Client: The target is a TIR domain-containing protein from Streptococcus: MRLYLSKHQDRHQSLIETLDAYGIAYELVDFEQLKKEDVLEWMRLSPDCFAFLTPTCLIYKRRDNLPFSRFLDIIWDNRARSLRLPLIVDKGHVYPDVTLEDLRTFLPRELKAEKRQALKALLSV

The starting minibinder is: GLRERIKREIREHIQDLRNLIPNRGAAADAYLSRQLQRFLSAADAARSDDELRRVRHRFSEAIFDIFPEALRLAQ

Folding the sequences together gives this model.
């Protein structure tokens, strides 16, 4: 799991505390550590490869004769506002604009699935 | 004229995608070549400047589907 923070790191302290409290291993990526290659990776992993872009940035998709590399440069140059952060990458999935509620729902469900599989193995005797 | 300008733009934009995915492999290359021929053929079939502008517009929209598919095929 990787957690990508927005420029407003103080707003995301509760996400960090919740991940730590659950004992989940994750890598923290500060906004200054973000690379253009990370954005390309998110595009590769997302079924909708633009789901992590803000509405303000999506207007550039309507411009005729815009090379895709130029679109990427616009996203990157404006990354403080163009990207839906904070964002989680986990097990080949991208979760943009993660809230504390998203985290609670997501993590307990996975733990419950693992517990169900362990219980099924014991009962199959 | 307009037809040749639009065809040149389509070639340049497809080449731009190739440059963004340099180790893309045979499947991605074949897909990009098919998309290039699709839109070059549409530009050749256009009978007016308005039809040519519609081809350019359809290509500009399609590029946002072409890139992710080429990226997926490059794996």
């Amino acid at each position: 799991m990787r957690l990508y923070l927005s420029k407003h790191q103080d707003r995301h302290q509760s996400l960090i505390e919740t991940l730590d409290a659950y004992g989940i291993a994750y890598e923290l990526v500060d906004f200054e550590q973000l690379k253009k290659e990370d954005v390309l990776e998110w595009m590769r992993l997302s079924p909708d490869c633009f789901a992590f872009l803000t509405p303000t940035c999506l207007i550039y998709k309507r411009r005729d004769n815009l090379p895709f590399s130029r679109f990427l440069d616009i996203i990157w140059d404006n990354r403080a506002r163009s990207l839906r952060l904070p964002l989680i990458v986990d097990k080949g999935h991208v979760y943009p604009d993660v809230t504390l509620e998203d985290l609670r729902t997501f993590l307990p469900r996975e733990l419950k699935a693992e517990k169900r599989q362990a219980l099924k193995a014991l009962l199959s005797v | 004229g307009l037809r040749e300008r639009i065809k040149r733009e389509i070639r340049e934009h497809i080449q731009d995608l190739r440059n963004l995915i340099p180790n893309r492999g045979a499947a991605a290359d074949a897909y990009l070549s098919r998309q290039l021929q699709r839109f070059l053929s549409a530009a050749d079939a256009a009978r007016s400047d308005d039809e040519l502008r519609r081809v350019r517009h359809r290509f500009s929209e399609a590029i946002f589907d072409i890139f992710p598919e080429a990226l997926r095929l490059a794996q």

Consultant: Every structure and binding effect discussed here is inferred by computation, not observed in experiments.

Client: The first variant is Glu9Trp/Pro68Glu. The binder's Glu9 rests against the target's Asn65, and its Pro68 against the target's Cys49.

Consultant: A large predicted loss, with no reliable placement on the target. Added bulk or a misplaced charge could be responsible.

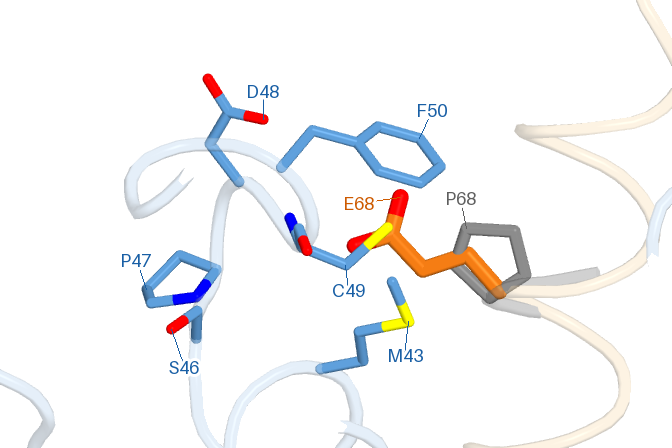
Pro68Glu overlaid on the earlier pose near target Pro47, Asp48 and Cys49, with the old side chain gray, the new orange and the target blue. Here and below, any dashes link polar atoms that lie close in one sampled model; the text counts only contacts that most of the models share.

Client: What about Asp16Ser/Leu20Pro? Asp16 hydrogen-bonds to the target's Ser69 and the backbone of Phe68 and Ser69. Leu20 contacts both, plus target Leu72.

Consultant: Predicted binding falls sharply, and the pose becomes uncertain. Serine may be too short for those bonds, and proline probably disrupts the first helix.

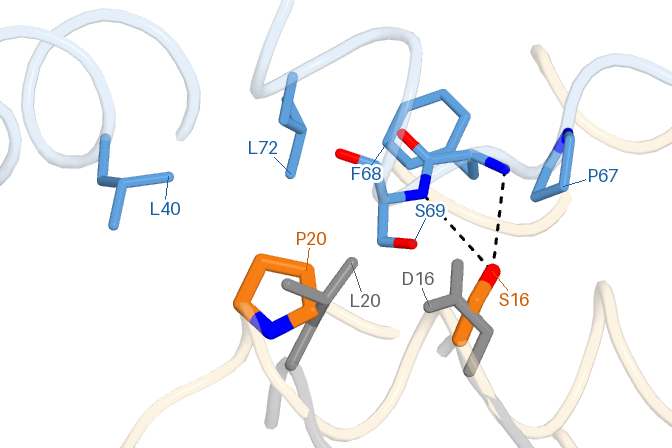
Asp16Ser/Leu20Pro with target Phe68, Ser69 and Leu72.

Client: And Ser41Ala, in the second helix, where the serine has no consistent target contact?

Consultant: Predicted binding is essentially unchanged. Alanine makes no lasting contact either.

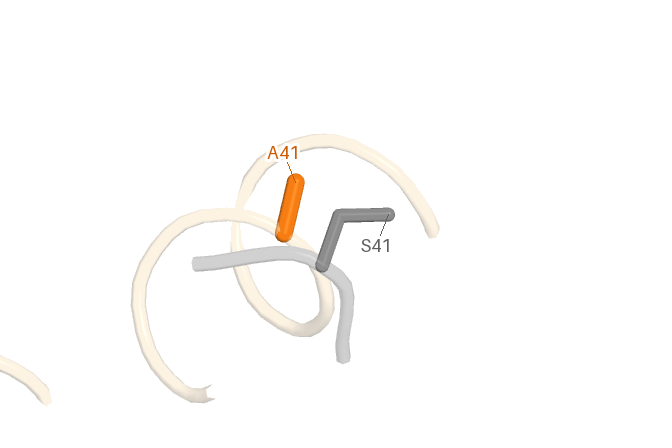
Ser41Ala, with no target residue near enough to draw.

Client: Ala45Asp changes another second-helix residue without a regular partner on the target.

Consultant: No real difference is predicted. The aspartate also stays off the interface, which probably explains why its charge is tolerated.

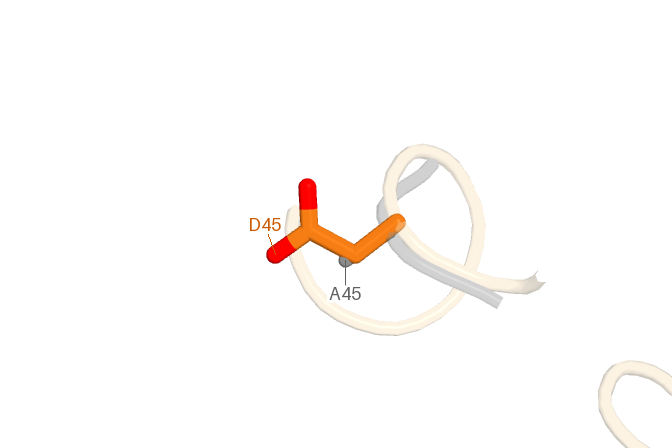
Ala45Asp, too far from the target for any of its residues to appear.

Client: How does Leu17Pro/Leu71Met fare? Leu17 touches the target's Phe68, and Leu71 the target's Met43 and Arg44.

Consultant: It is expected to hurt badly, leaving no dependable pose. Proline cannot donate a helical backbone hydrogen bond, making it the likelier culprit, though methionine is not tested alone.

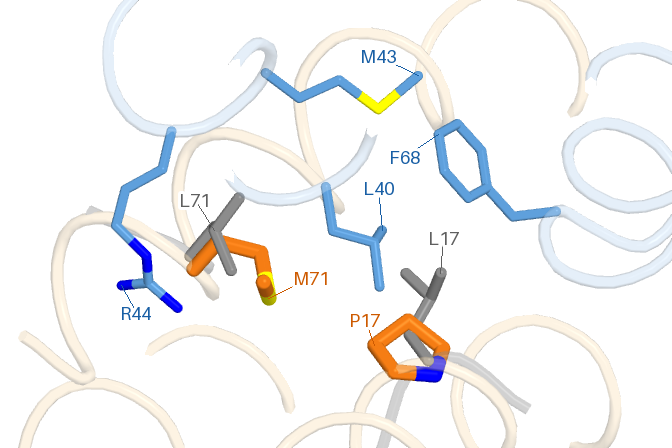
Leu17Pro/Leu71Met overlaid on the earlier pose near target Met43, Arg44 and Phe68.

Client: Phe67Val/Leu71Asp alters that same Leu71, plus Phe67, which lies against the target's Phe68.

Consultant: The predicted loss is large, and the docking is unresolved. Both substitutions shrink hydrophobic side chains, and aspartate may be costly beside the target's Met43.

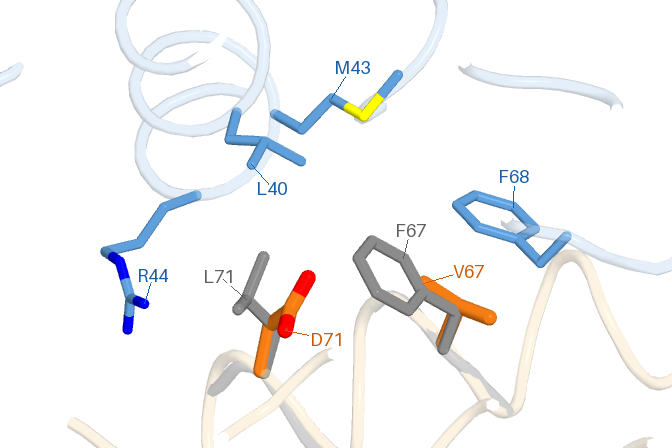
Phe67Val/Leu71Asp overlaid on the earlier pose near target Met43, Arg44 and Phe68.

Client: What does Pro68Ala do, given proline's contact with the target's Cys49?

Consultant: It is predicted to be neutral. Alanine touches the target's Pro47 instead, so proline seems dispensable. The starting design remains the incumbent.

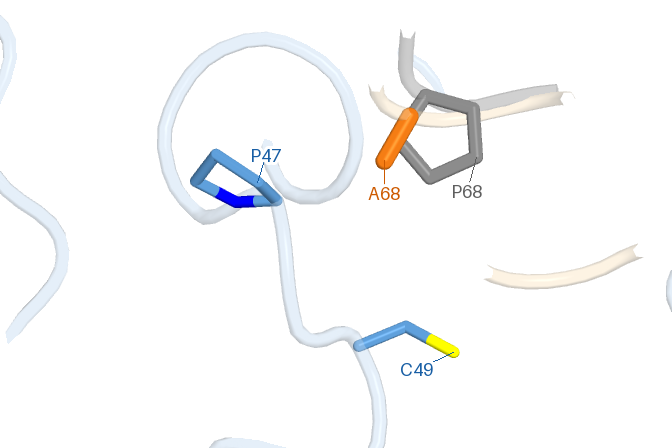
Pro68Ala with target Pro47 and Cys49.

Client: Consider His13Tyr/Ser60Val. His13 hydrogen-bonds to the target's Asn65 and touches its Pro67. Ser60 meets the target's Asp64 and bonds to the Asn65 backbone.

Consultant: Predicted binding is greatly reduced, with no trustworthy pose. Valine lacks serine's hydroxyl and tyrosine is bulkier than histidine, so either may fit this polar loop poorly.

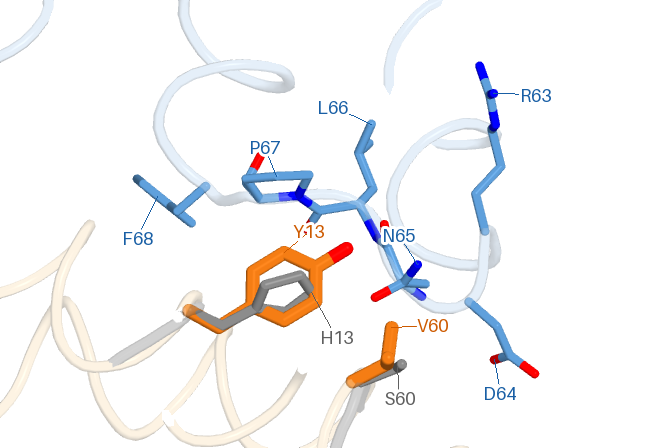
His13Tyr/Ser60Val overlaid on the earlier pose near target Asp64, Asn65 and Pro67.

Client: And Phe67Trp, replacing the ring that meets the target's Phe68?

Consultant: A predicted gain, making this the incumbent. Tryptophan keeps that contact, perhaps covering more hydrophobic surface. The binder's Arg56 gains a salt bridge with target Asp64, and its Pro68 shifts from target Cys49 to Pro47.

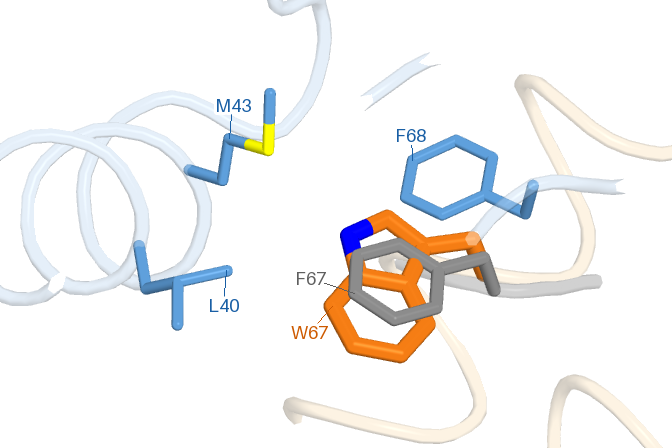
Phe67Trp with target Leu40, Met43 and Phe68.

Client: Next is Ser60Glu/Phe64Met. Ser60 now only grazes the target's loop around Asp64, while Phe64 nestles among target Phe50, Tyr60, Lys61, Phe68 and Phe71.

Consultant: This is expected to hurt severely, and no convincing complex emerges. Methionine may fill that aromatic pocket less well, and glutamate may repel Asp64.

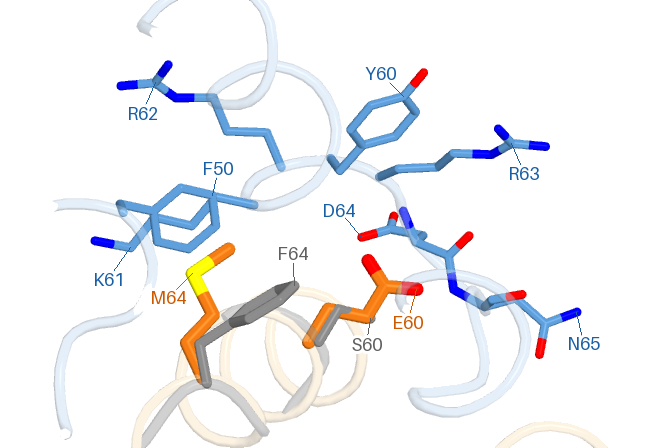
Ser60Glu/Phe64Met overlaid on the earlier pose near target Phe50, Tyr60, Lys61 and Asp64.

Client: What of Leu20Asn/Trp67Ile? Both original residues contact the target's Phe68, and Leu20 also reaches its Ser69 and Leu72.

Consultant: A steep predicted loss. Both replacements touch only Phe68. Binder Pro68 regains target Cys49, but the Arg56 salt bridge goes, along with Glu9's contact and His13's hydrogen bond to target Asn65. Weaker hydrophobic packing may loosen the wider interface.

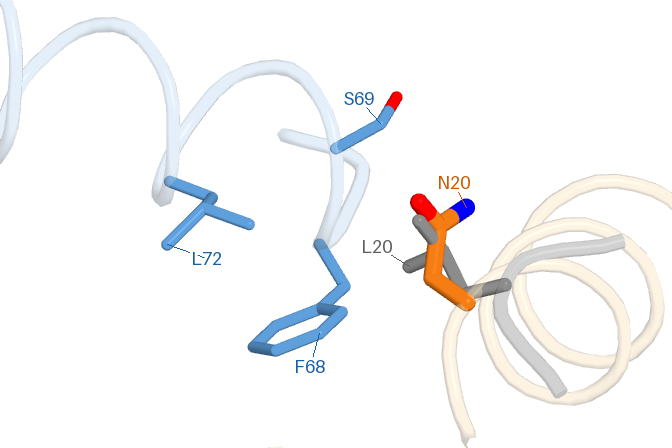
Leu20Asn with target Phe68, Ser69 and Leu72.

Client: In Glu61Arg/Ile63Leu, Glu61 starts out brushing the target's Lys61, and Ile63 has no persistent contact.

Consultant: Predicted binding is reduced. Arg61 skims target Arg62, and Leu63 skims target Leu66. Binder Ser60 gains contact with Asp64, but Glu9 loses Asn65 and Leu20 loses Leu72. Arginine may be unwelcome beside the target's positive Lys61 and Arg62.

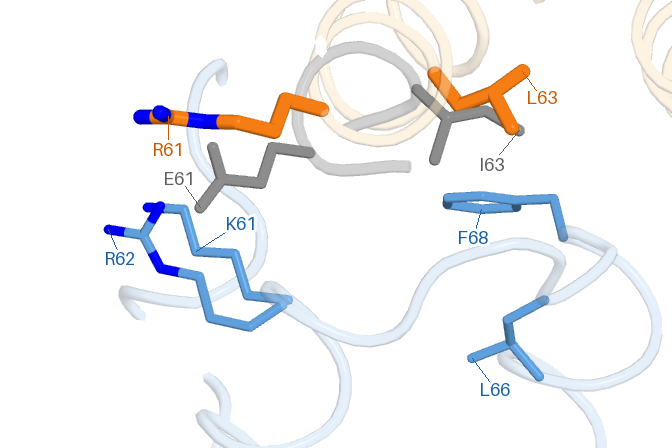
Glu61Arg/Ile63Leu with target Lys61, Arg62 and Leu66.

Client: And Glu61Leu/Trp67Leu, replacing that glancing contact with target Lys61 and the ring against target Phe68?

Consultant: Predicted binding is improved, and the pair is carried forward. Leu61 settles against Lys61, presumably along its hydrocarbon stretch. Leu67 retains Phe68, although binder Leu20 loses target Leu72. Neither substitution can be credited alone, but position 67 apparently needs no ring.

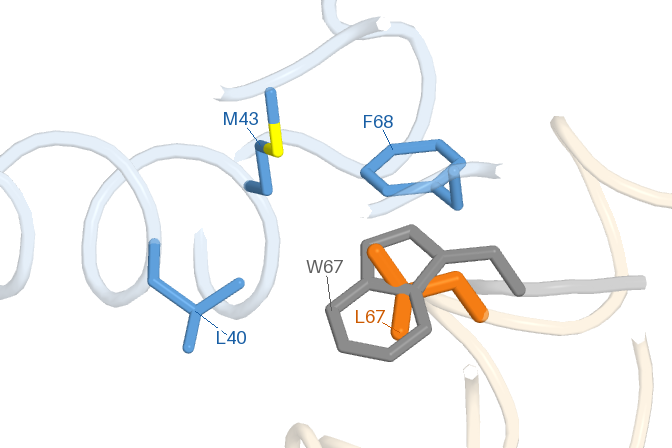
Trp67Leu with target Leu40, Met43 and Phe68.

Client: How about Asp16Glu/Leu67Ile? Asp16 still bonds to the target's Phe68 and Ser69, and Leu67 touches Phe68.

Consultant: The result is a large predicted loss without a settled pose. Glutamate's extra carbon may misalign the hydrogen bonds, while isoleucine branches near the backbone and may pack differently.

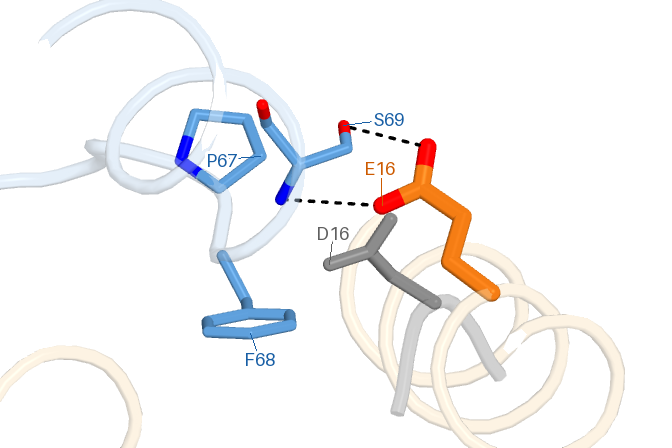
Asp16Glu with target Pro67, Phe68 and Ser69.

Client: Take His13Met/Leu67Asp. His13 bonds to target Asn65 and touches Leu66 and Pro67 there, while the binder's Leu67 covers target Phe68.

Consultant: Predicted binding drops heavily, and the binder's position is unclear. Burying a charge against Phe68 is a plausible cause, though methionine may contribute.

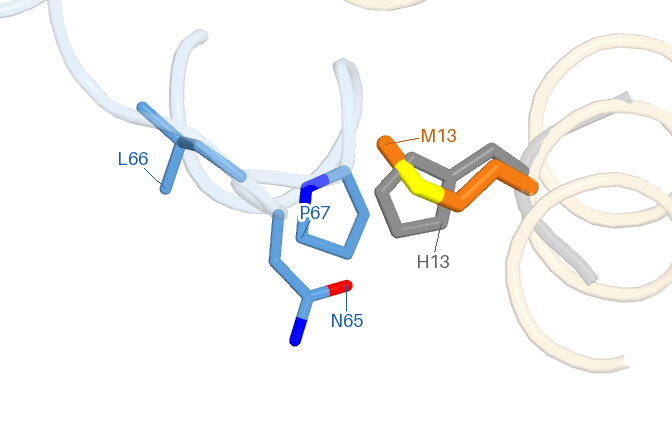
His13Met overlaid on the earlier pose near target Asn65, Leu66 and Pro67.

Client: What happens with Ile63Leu/Leu71Glu? Ile63 now reaches the target's Phe68, and Leu71 still lies on its Met43 and Arg44.

Consultant: It is expected to hurt considerably, with no credible pose. Despite the nearby arginine, position 71 may need hydrophobic packing more than negative charge. However, Leu63 also appears in an earlier predicted loss.

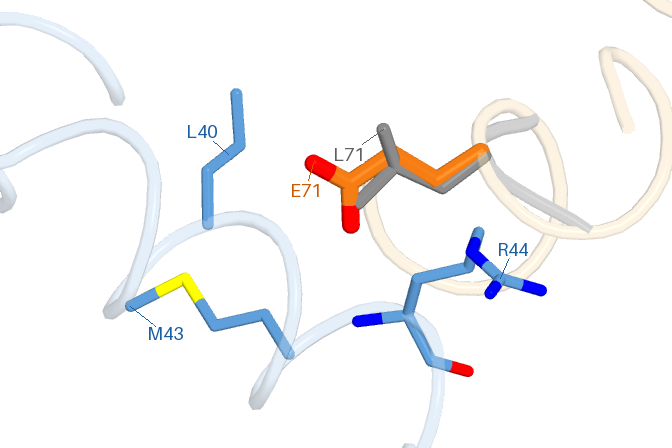
Leu71Glu overlaid on the earlier pose near target Leu40, Met43 and Arg44.

Client: And His13Gln alone, at the histidine that bonds to target Asn65 and touches its Leu66 and Pro67?

Consultant: Predicted binding holds steady. Glutamine keeps contact with Asn65 and Pro67 without the hydrogen bond, so that bond looks optional. The incumbent keeps histidine.

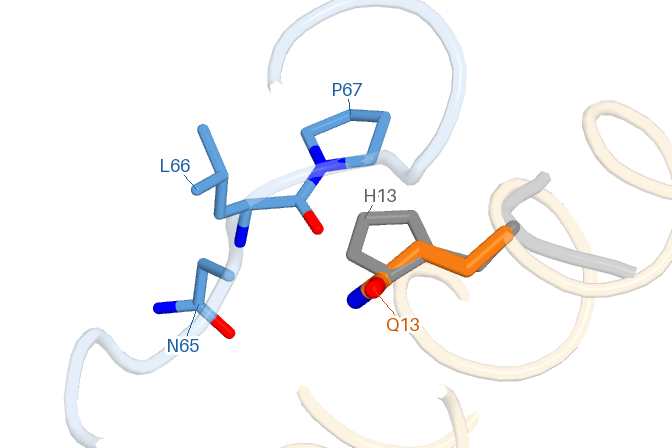
His13Gln with target Asn65, Leu66 and Pro67.

Client: Ile63Lys/Gln75His changes the isoleucine against target Phe68 and the terminal glutamine against target Arg44.

Consultant: This pair is expected to help and becomes the incumbent. Lys63 hydrogen-bonds to the target's Leu66 backbone, and His75 stays on Arg44. Binder Arg72 now touches Arg44 and bonds to its backbone, while Pro68 leaves target Pro47. The new bonds may explain the gain, but the substitutions' shares are unknown.

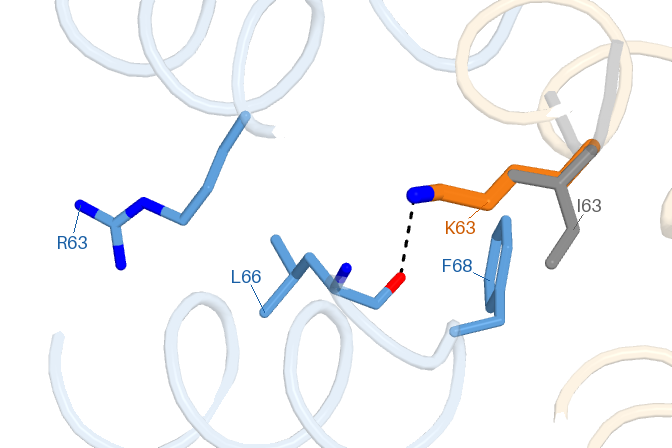
Ile63Lys with target Arg63, Leu66 and Phe68.

Client: What about Glu9Gln/Leu61Phe? Glu9 contacts the target's Asn65, and Leu61 the target's Lys61.

Consultant: The prediction is about level, so the incumbent stays. Gln9 keeps Asn65 and bonds to the target's Asp64 backbone, while Phe61 spans target Lys61 and Arg62. Binder Ser60 switches its bond to Asp64's backbone, and His13 loses its bond to Asn65. These changes may cancel out.

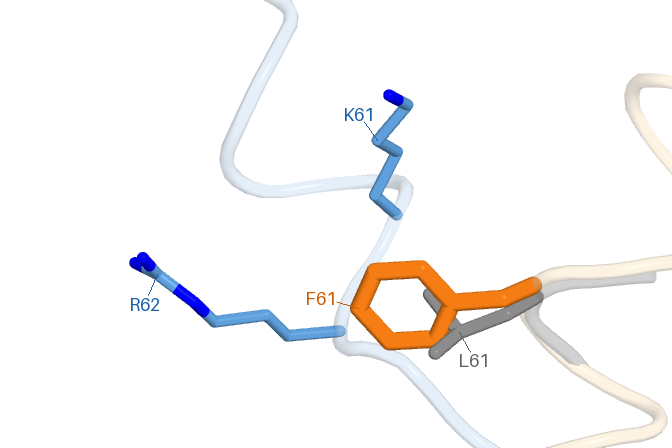
Leu61Phe with target Lys61 and Arg62.

Client: Which design is best overall?

Consultant: The one carrying Glu61Leu/Ile63Lys/Phe67Leu/Gln75His, a large predicted gain over the start, with a confidently modelled interface: GLRERIKREIREHIQDLRNLIPNRGAAADAYLSRQLQRFLSAADAARSDDELRRVRHRFSLAKFDILPEALRLAH

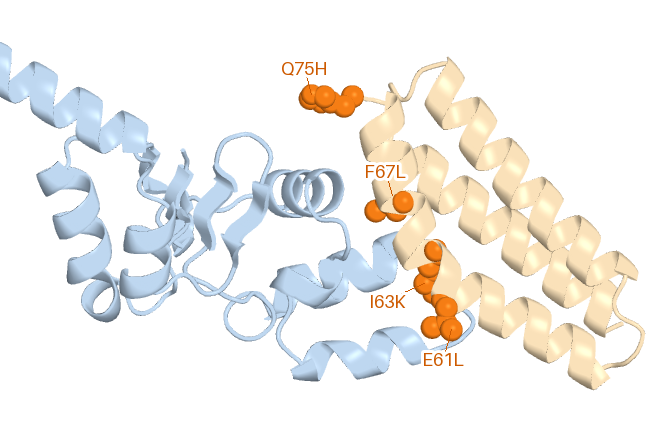
The final complex, target pale blue and binder pale orange, with substituted side chains as orange spheres.

Client: So what does this target want from a binder?

Consultant: The predictions favor hydrophobic cover for the target's Phe68, supplied by binder Leu17, Leu20, Phe64 and Leu67, with Phe64 also reaching target Phe50 and Phe71. Position 67 accepts leucine, phenylalanine or tryptophan. Leucine or phenylalanine at 61 suits the target's Lys61, and Leu71, Arg72 and His75 gather around its Arg44.

Around that core, they favor polar partners: binder Asp16 for the backbone of target Phe68 and Ser69, Lys63 for the Leu66 backbone, and Arg56, His57 and Ser60 for Asp64. Position 13 takes histidine or glutamine beside target Asn65, while binder positions 41, 45 and 68 show some tolerance.

The predictions argue against prolines in the first helix, acids at 67 or 71, valine or isoleucine at 67, arginine at 61, and replacing Asp16, Leu20, Ser60 or Phe64. These cautions all come from paired substitutions, so individual blame remains an inference.